Q: The target is a cyanobacterial protein of the TIGR03792 family, possibly just one domain of it: MTVVWASTPVNAEATRNPQPSMVIEWLKFRVEPAQRDRYLAVDDEIWTSALESYPGFLDKTTWLDPNHDDEVIFVIAWATREQWKAIPEADLEQINQRFDAALGFDYEMLESREFNVPAK

The starting binder is a nanobody: EVQLVESGGGVVQPGGSLRLSCAASGFTFSDYLMSWVRQAPGKGPEWVSSYTGNGGYTWYADSVKGRFTISRDNSKNTLYLQMNSLRPEDTALYYCAKDDWFTYYRPDYSSQGTLVTVSS

Folding the sequences together gives this model.
């Protein structure tokens, strides 16, 4: 049996789905000033090293505000949001547990933000 | 406090369809990027799809692209997930979340979720 398909109007513009673009993960922490250098060293050894192995990781940069010696900002670039969000949550939990155990002191997440970077 | 209530799950055969709903309260729904996350038996949570609060941007995990459609109705504080061409590997507890988690920060899943079982 052969079915001849007549054309059917389709209106598929239900959502925008732009070209994949780079995304920036921006993270700000509060860390006791006397412990900030150790915090950065342990973060680089554990968090940065682990993230470098995931698809889509492009770069991680540390910013220090000269007016706030108790703050650290991490700026992480991901090739796509999909690759960033595809990291298994169990992996992130394990990395965080290793980091906290190695660090040995308290710190505070102050703010986190996400930015799209236009392809232009 | 933030409350999210999912519904619409059930048992369906492979190739079938389901539409999930997530009713939100306790925050200004239209201000937040919202996500669907699923957790298969014995596995960790897996991000599925996201929708911005006001930009009209959507994202999908590769495993669901072309089959699932996320939508939202800000006047009803409700997020939706239309799931078509369902497969056994889509079997999971599905829940919605404010998408404010980052690599150093895990989401607070304050909901019970809705169970989707795909089996013949």
């Amino acid at each position: 049996m052969t079915v001849v398909w007549a054309s059917t109007p389709v209106n598929a513009e239900a959502t925008r789905n732009p070209q994949p673009s780079m995304v920036i993960e921006w993270l700000k922490f509060r860390v006791e000033p006397a412990q900030r250098d150790r915090y950065l060293a342990v973060d680089d050894e554990i968090w940065t090293s682990a993230l470098e192995s995931y698809p889509g990781f492009l770069d991680k940069t540390t910013w220090l505000d000269p007016n706030h010696d108790d703050e650290v900002i991490f700026v992480i670039a991901w090739a796509t949001r999909e690759q960033w969000k595809a990291i298994p949550e169990a992996d992130l939990e394990q990395i965080n547990q290793r980091f906290d155990a190695a660090l040995g002191f308290d710190y505070e997440m102050l703010e986190s933000r996400e930015f799209n970077v236009p392809a232009k | 406090e933030v409350q999210l209530v999912e519904s619409g799950g059930g048992v369906v055969q492979p190739g079938g369809s389901l539409r999930l709903s997530c009713a939100a309260s306790g925050f200004t729904f239209s201000d937040y990027l919202m996500s669907w996350v699923r957790q298969a038996p014995g596995k960790g949570p897996e991000w599925v799809s996201s929708y911005t609060g006001n930009g009209g941007y959507t994202w999908y995990a590769d495993s669901v692209k072309g089959r699932f459609t996320i939508s939202r109705d800000n006047s009803k504080n409700t997020l939706y997930l239309q799931m078509n061409s369902l497969r056994p590997e889509d079997t999971a507890l599905y829940y919605c979340a404010k998408d404010d988690w980052f690599t150093y920060y895990r989401p607070d899943y304050s909901s019970q979720g809705t169970l989707v079982t795909v089996s013949s």

How does it sit on the target?

A: All structures and outcomes here come from a prediction model, and real binding may differ. Numbering runs sequentially along each chain, not by an antibody scheme. The binder's third loop lies against a largely hydrophobic patch that includes target L27, F29, W47 and F74, while binder D99 forms salt bridges with target R81 and K85. Binder P45, W47 and W59 rest against helical target residues, and binder G56 to T58 run beside target R16.

Q: Binder S50 hydrogen-bonds to target R81. If the S50->M mutant were built, would it beat the start, our initial reference?

A: Probably not; it would fall short. No reliable placement is predicted for it. Methionine lacks the hydroxyl and may be too bulky beside the arginine.

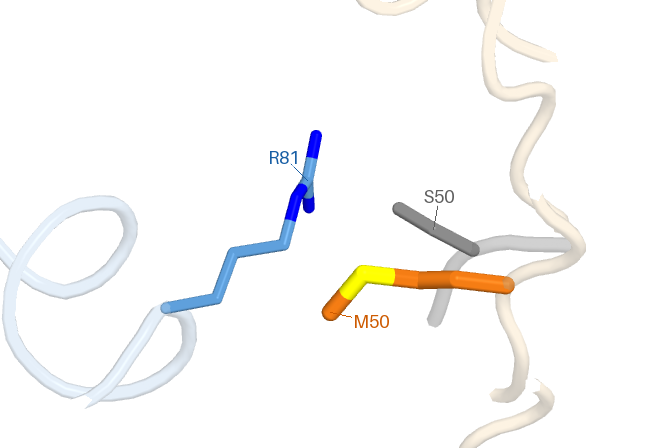
S50->M beside target R81, with the old side chain gray, the new one orange and target residues blue. These views use one predicted model apiece and draw its polar contacts as dashes; the text follows the consensus of the predictions, so the two can differ.

Q: Binder D99 pairs with target R81 and K85, while binder T103 hydrogen-bonds to target E25 and touches L92. What happens with D99->E and T103->S together?

A: Binding probably deteriorates sharply, and the mutant's position is uncertain. Both changes keep their functional groups, so length or shape may matter, but neither can be blamed alone.

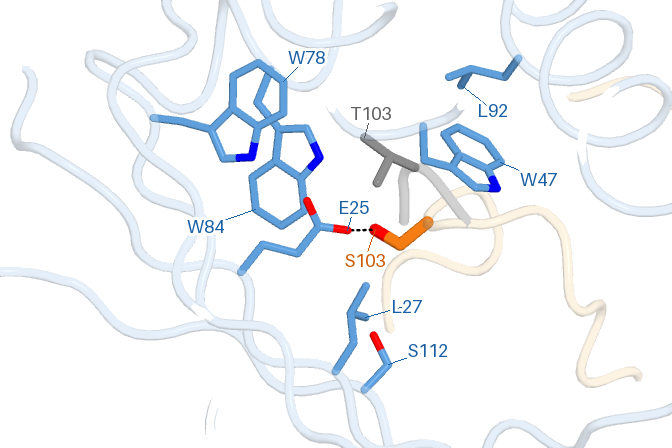
T103->S among target E25, W47, W84 and L92.

Q: Binder Y104 lies against target L27, F29, W47 and F74 and hydrogen-bonds to D43 and K60. Should Y104->V be considered a downgrade?

A: Yes, a large predicted downgrade, with no dependable binding geometry. Valine is presumably too short to fill the hydrophobic space, and it has no hydroxyl for the polar partners.

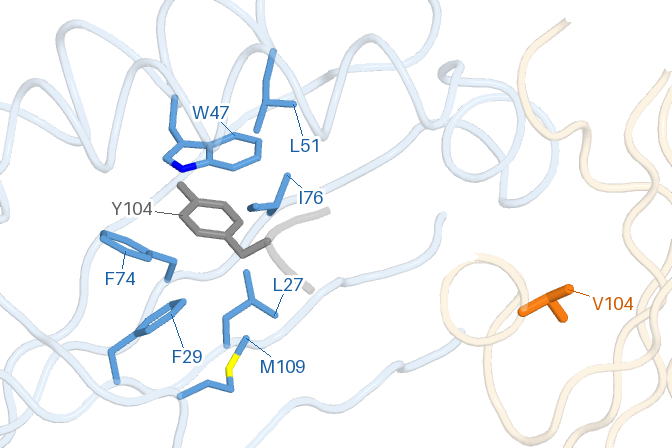
Y104->V laid onto the earlier design's pose, with target L27, F29, W47 and F74.

Q: Binder T58 hydrogen-bonds to the backbone of target R16 through both its backbone and its side chain. Tell me plainly whether T58->I helps or harms.

A: It helps greatly in the prediction, and this mutant becomes the reference. I58 only grazes target N17, but the binder shifts. Binder W101 now meets target E89, binder T103 meets target L51, and binder R106 forms a salt bridge with target E89, while binder D99 loses its bridge to target K85. Releasing the hold on R16 may let the third loop seat better.

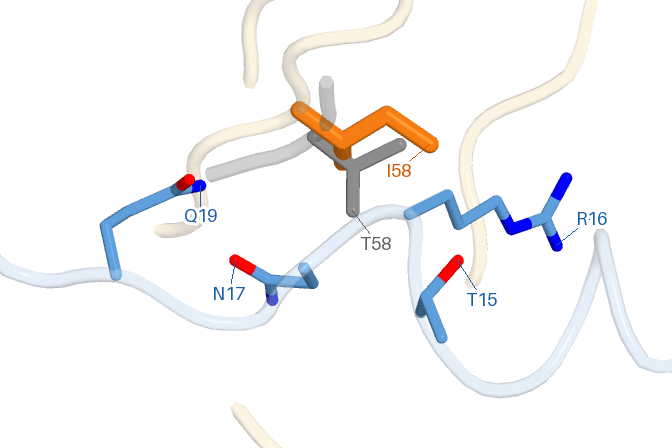
T58->I near target T15, R16, N17 and Q19.

Q: In this reference, binder Y104 keeps its hydrophobic neighbors and its bonds to target D43 and K60. Does Y104->V cost anything here?

A: Yes, much of the predicted binding is lost, and again no clear placement emerges. The shifted binder seems to need the tyrosine too.

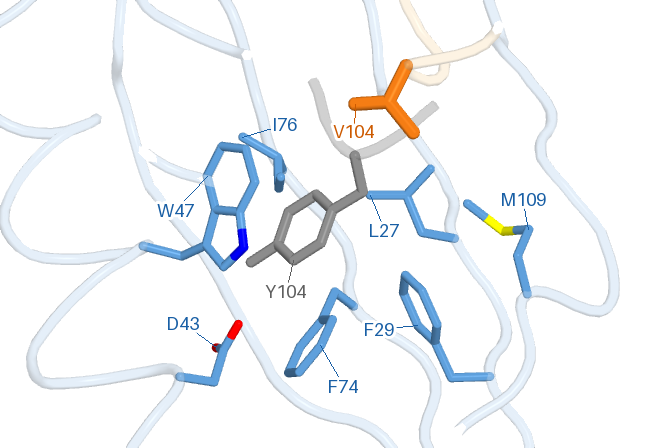
Y104->V laid onto the earlier design's pose, with target F29, D43, W47 and F74.

Q: Binder F102 touches target E25, L27, W84 and S112 through E114. Would an F102->L mutant beat the reference?

A: Probably not; they would be even, so the reference stays. Leucine keeps target L27 and S112 and adds M109, while binder Y51 and Y57 pick up target E13 and P18, respectively. The aromatic ring appears dispensable.

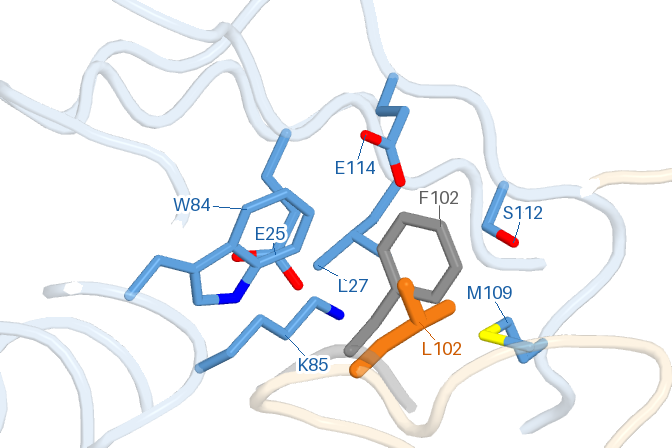
F102->L among target L27, W84, M109 and S112.

Q: Binder W59 rests on target R81, and binder F102 still contacts target L27, W84 and their neighbors. What happens with W59->L plus F102->K?

A: Binding probably falls steeply, with no trustworthy arrangement to inspect. Losing the broad ring against the arginine could be responsible, as could placing a charge beside hydrophobic residues.

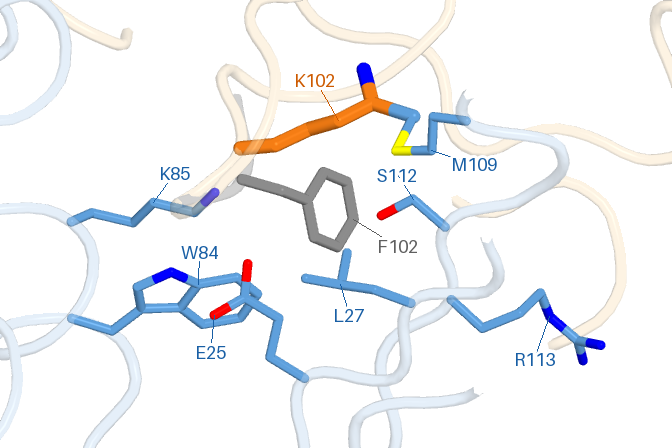
F102->K among target E25, L27, W84 and K85.

Q: Binder Y57 now leans on target N116. Is Y57->N a downgrade?

A: Yes, a severe one is expected. Asparagine merely brushes target P18 and N116, suggesting that this spot needs the reach and surface of a ring.

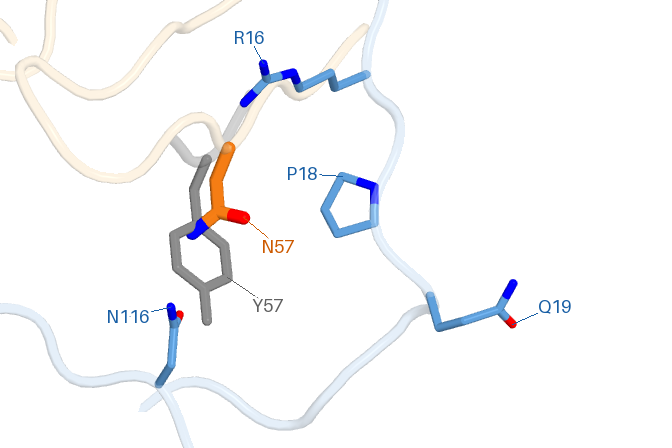
Y57->N near target R16, P18, Q19 and N116.

Q: Binder F102 spans the patch around target L27 and W84, while binder Y109 has no lasting target contact. Do F102->S and Y109->I together help or harm?

A: They help predicted binding, and both pass into the reference. S102 only skims the patch, and I109 has no lasting contact either. The binder shifts, and its T103 trades packing against target E25 and L92 for contact with target W47 and a hydrogen bond to W84. A smaller neighbor may give T103 room, though the changes cannot be credited separately.

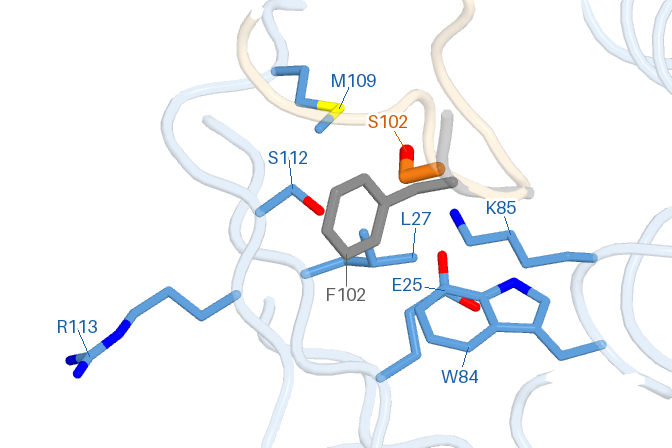
F102->S among target E25, L27, W84 and S112.

Q: Binder W59 lies on target R81, and binder S102 lightly touches target E25, L27 and K85, among others. Does W59->R with S102->K cost anything?

A: Yes, a heavy loss of binding is predicted, and the mutant has no clear seat. Added positive charge near target R81 and K85 may be repelled, and the tryptophan's packing is also removed.

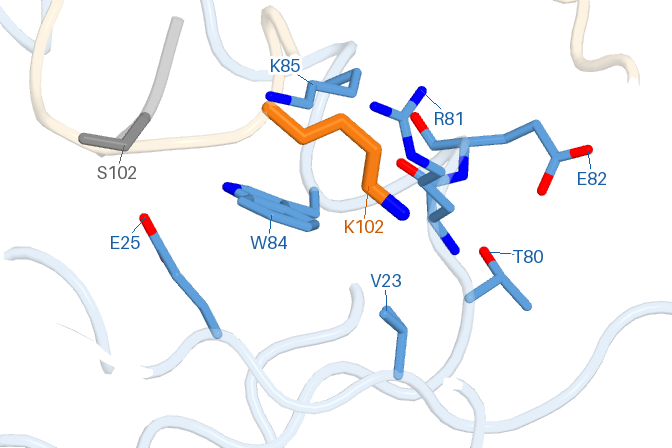
S102->K laid onto the earlier design's pose, with target E25, R81, W84 and K85.

Q: Binder G55 makes no consistent target contact. Would a G55->E mutant outdo the reference?

A: Probably not; they would be about level, so glycine stays. The glutamate just grazes target R16 without forming a salt bridge, which may explain why it adds little.

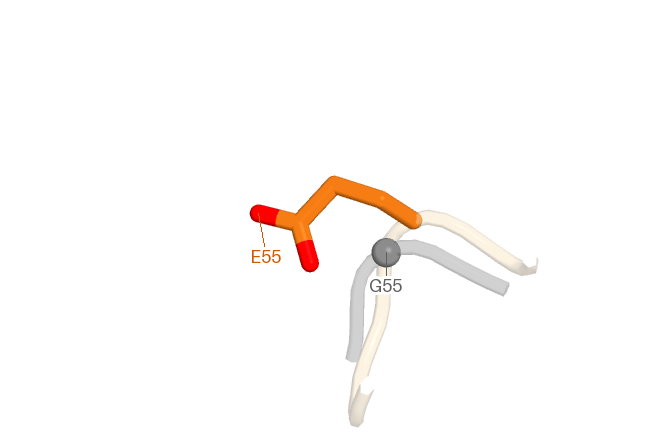
G55->E, with no target residue close enough to be drawn.

Q: Binder R106 forms salt bridges with target E89 and E93 and touches L92. What happens when the binder carries R106->D?

A: Binding probably deteriorates. Aspartate finds no steady partner, likely because it is short and shares the charge of those glutamates.

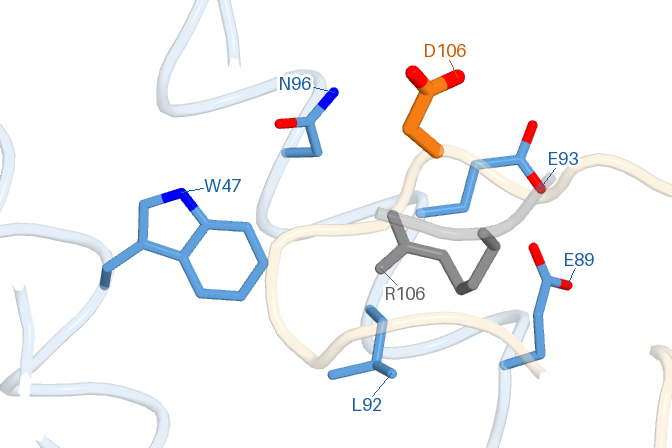
R106->D near target E89, L92, E93 and N96.

Q: Binder Y105 sits against target M109. Should we count Y105->Q as a downgrade?

A: No, it is a predicted upgrade and becomes the reference. Glutamine sits against the same methionine, so the contacts do not explain the gain.

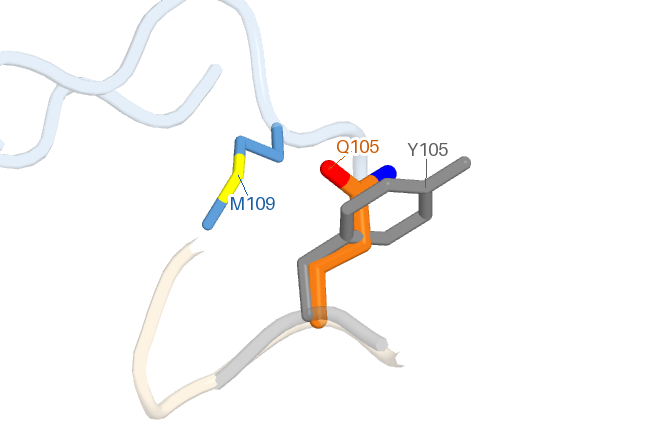
Y105->Q beside target M109.

Q: Binder G56 brushes target R16 and N17, and binder W59 covers target R81 and E82. Does G56->D with W59->L help or harm?

A: It harms modelled binding badly. D56 has no stable contact, and L59 lands on target A14 as the binder moves. Binder P45 and W47 leave their helical partners, and contacts appear with target W5, P9 and T15. The tryptophan may help hold the orientation, although replacing a flexible glycine could also upset it.

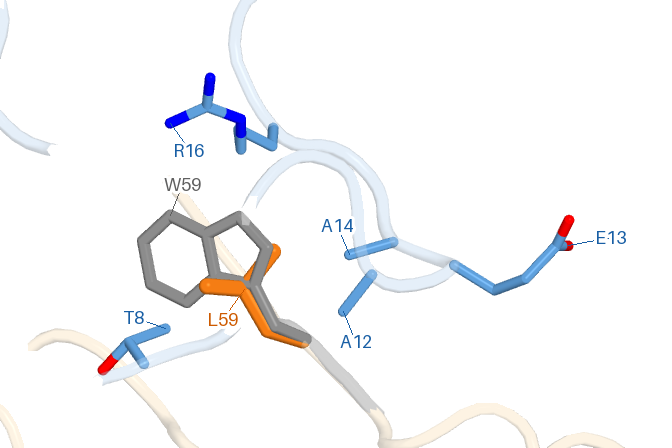
W59->L with the old binder laid onto the new pose, near target E13, A14 and R16.

Q: Binder Y51 has no steady target partner, while binder W59 has target R81 and E82. Is there a cost to Y51->F with W59->F?

A: Yes, a large loss of binding is expected. F51 gains no partner, and F59 keeps target R81 but not E82. Binder W47, Y57 and R106 lose packing with target E82, N17 and E93, respectively, though binder W101 gains target E89. The smaller ring may support this face less well, or Y51's hydroxyl may matter within the binder.

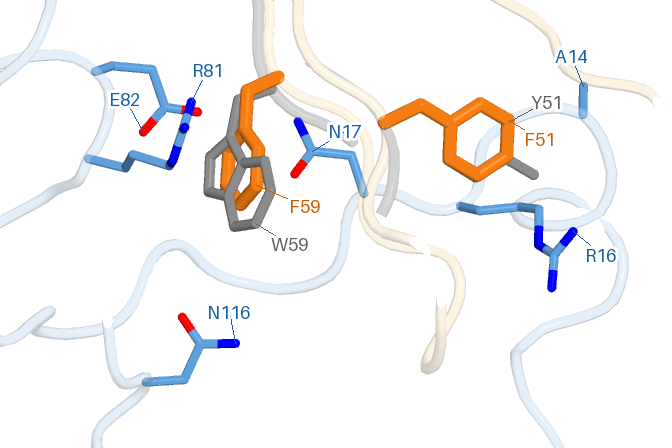
W59->F and Y51->F, with target R16, N17, R81 and E82.

Q: Binder Y57 contacts target N17 and N116. If built, would Y57->F beat the reference?

A: Probably not; they would be even, and tyrosine stays. Phenylalanine rests on target P18 instead. Given the asparagine result, the ring seems to matter more than the hydroxyl.

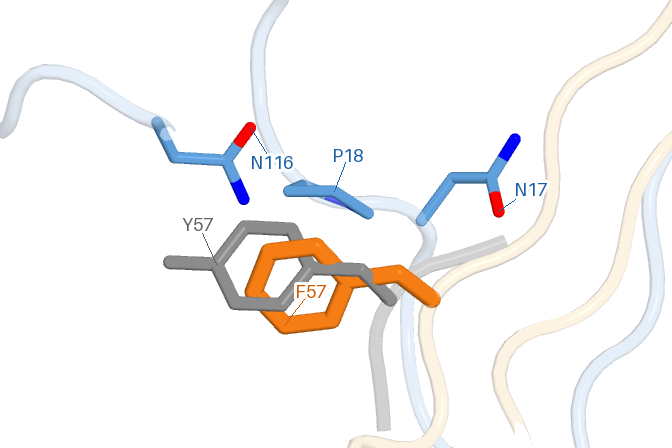
Y57->F near target N17, P18 and N116.

Q: Which design ranks highest overall?

A: The one carrying T58->I, F102->S, Y105->Q and Y109->I. Its interface is confidently modelled, and it is predicted to bind far better than the start: EVQLVESGGGVVQPGGSLRLSCAASGFTFSDYLMSWVRQAPGKGPEWVSSYTGNGGYIWYADSVKGRFTISRDNSKNTLYLQMNSLRPEDTALYYCAKDDWSTYQRPDISSQGTLVTVSS

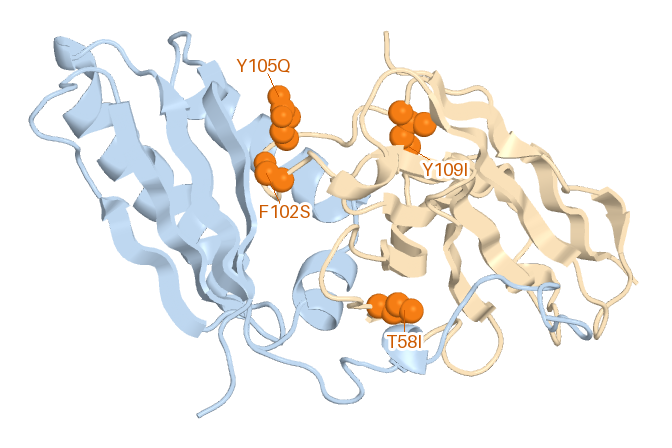
The whole final complex, with the target pale blue, the binder pale orange and side chains that differ from the start as orange spheres.

Q: What does this target want from a binder?

A: The predictions favor tyrosine at binder position 104, filling the hydrophobic patch while bonding to target D43 and K60. They also favor arginine at 106 facing target E89 and E93, an aromatic ring at 57, and a small hydroxyl side chain at 50 for target R81. Isoleucine is preferred to threonine at 58, apparently through how the binder seats, and glutamine to tyrosine at 105. Position 102 needs no ring.

Binder W59, D99 and T103 look worth keeping, though that evidence comes only from paired changes. The predictions argue against shrinking binder positions 57 or 104, adding bulk at 50, placing an acid at 106 and, less certainly, adding positive charge at 59 or 102.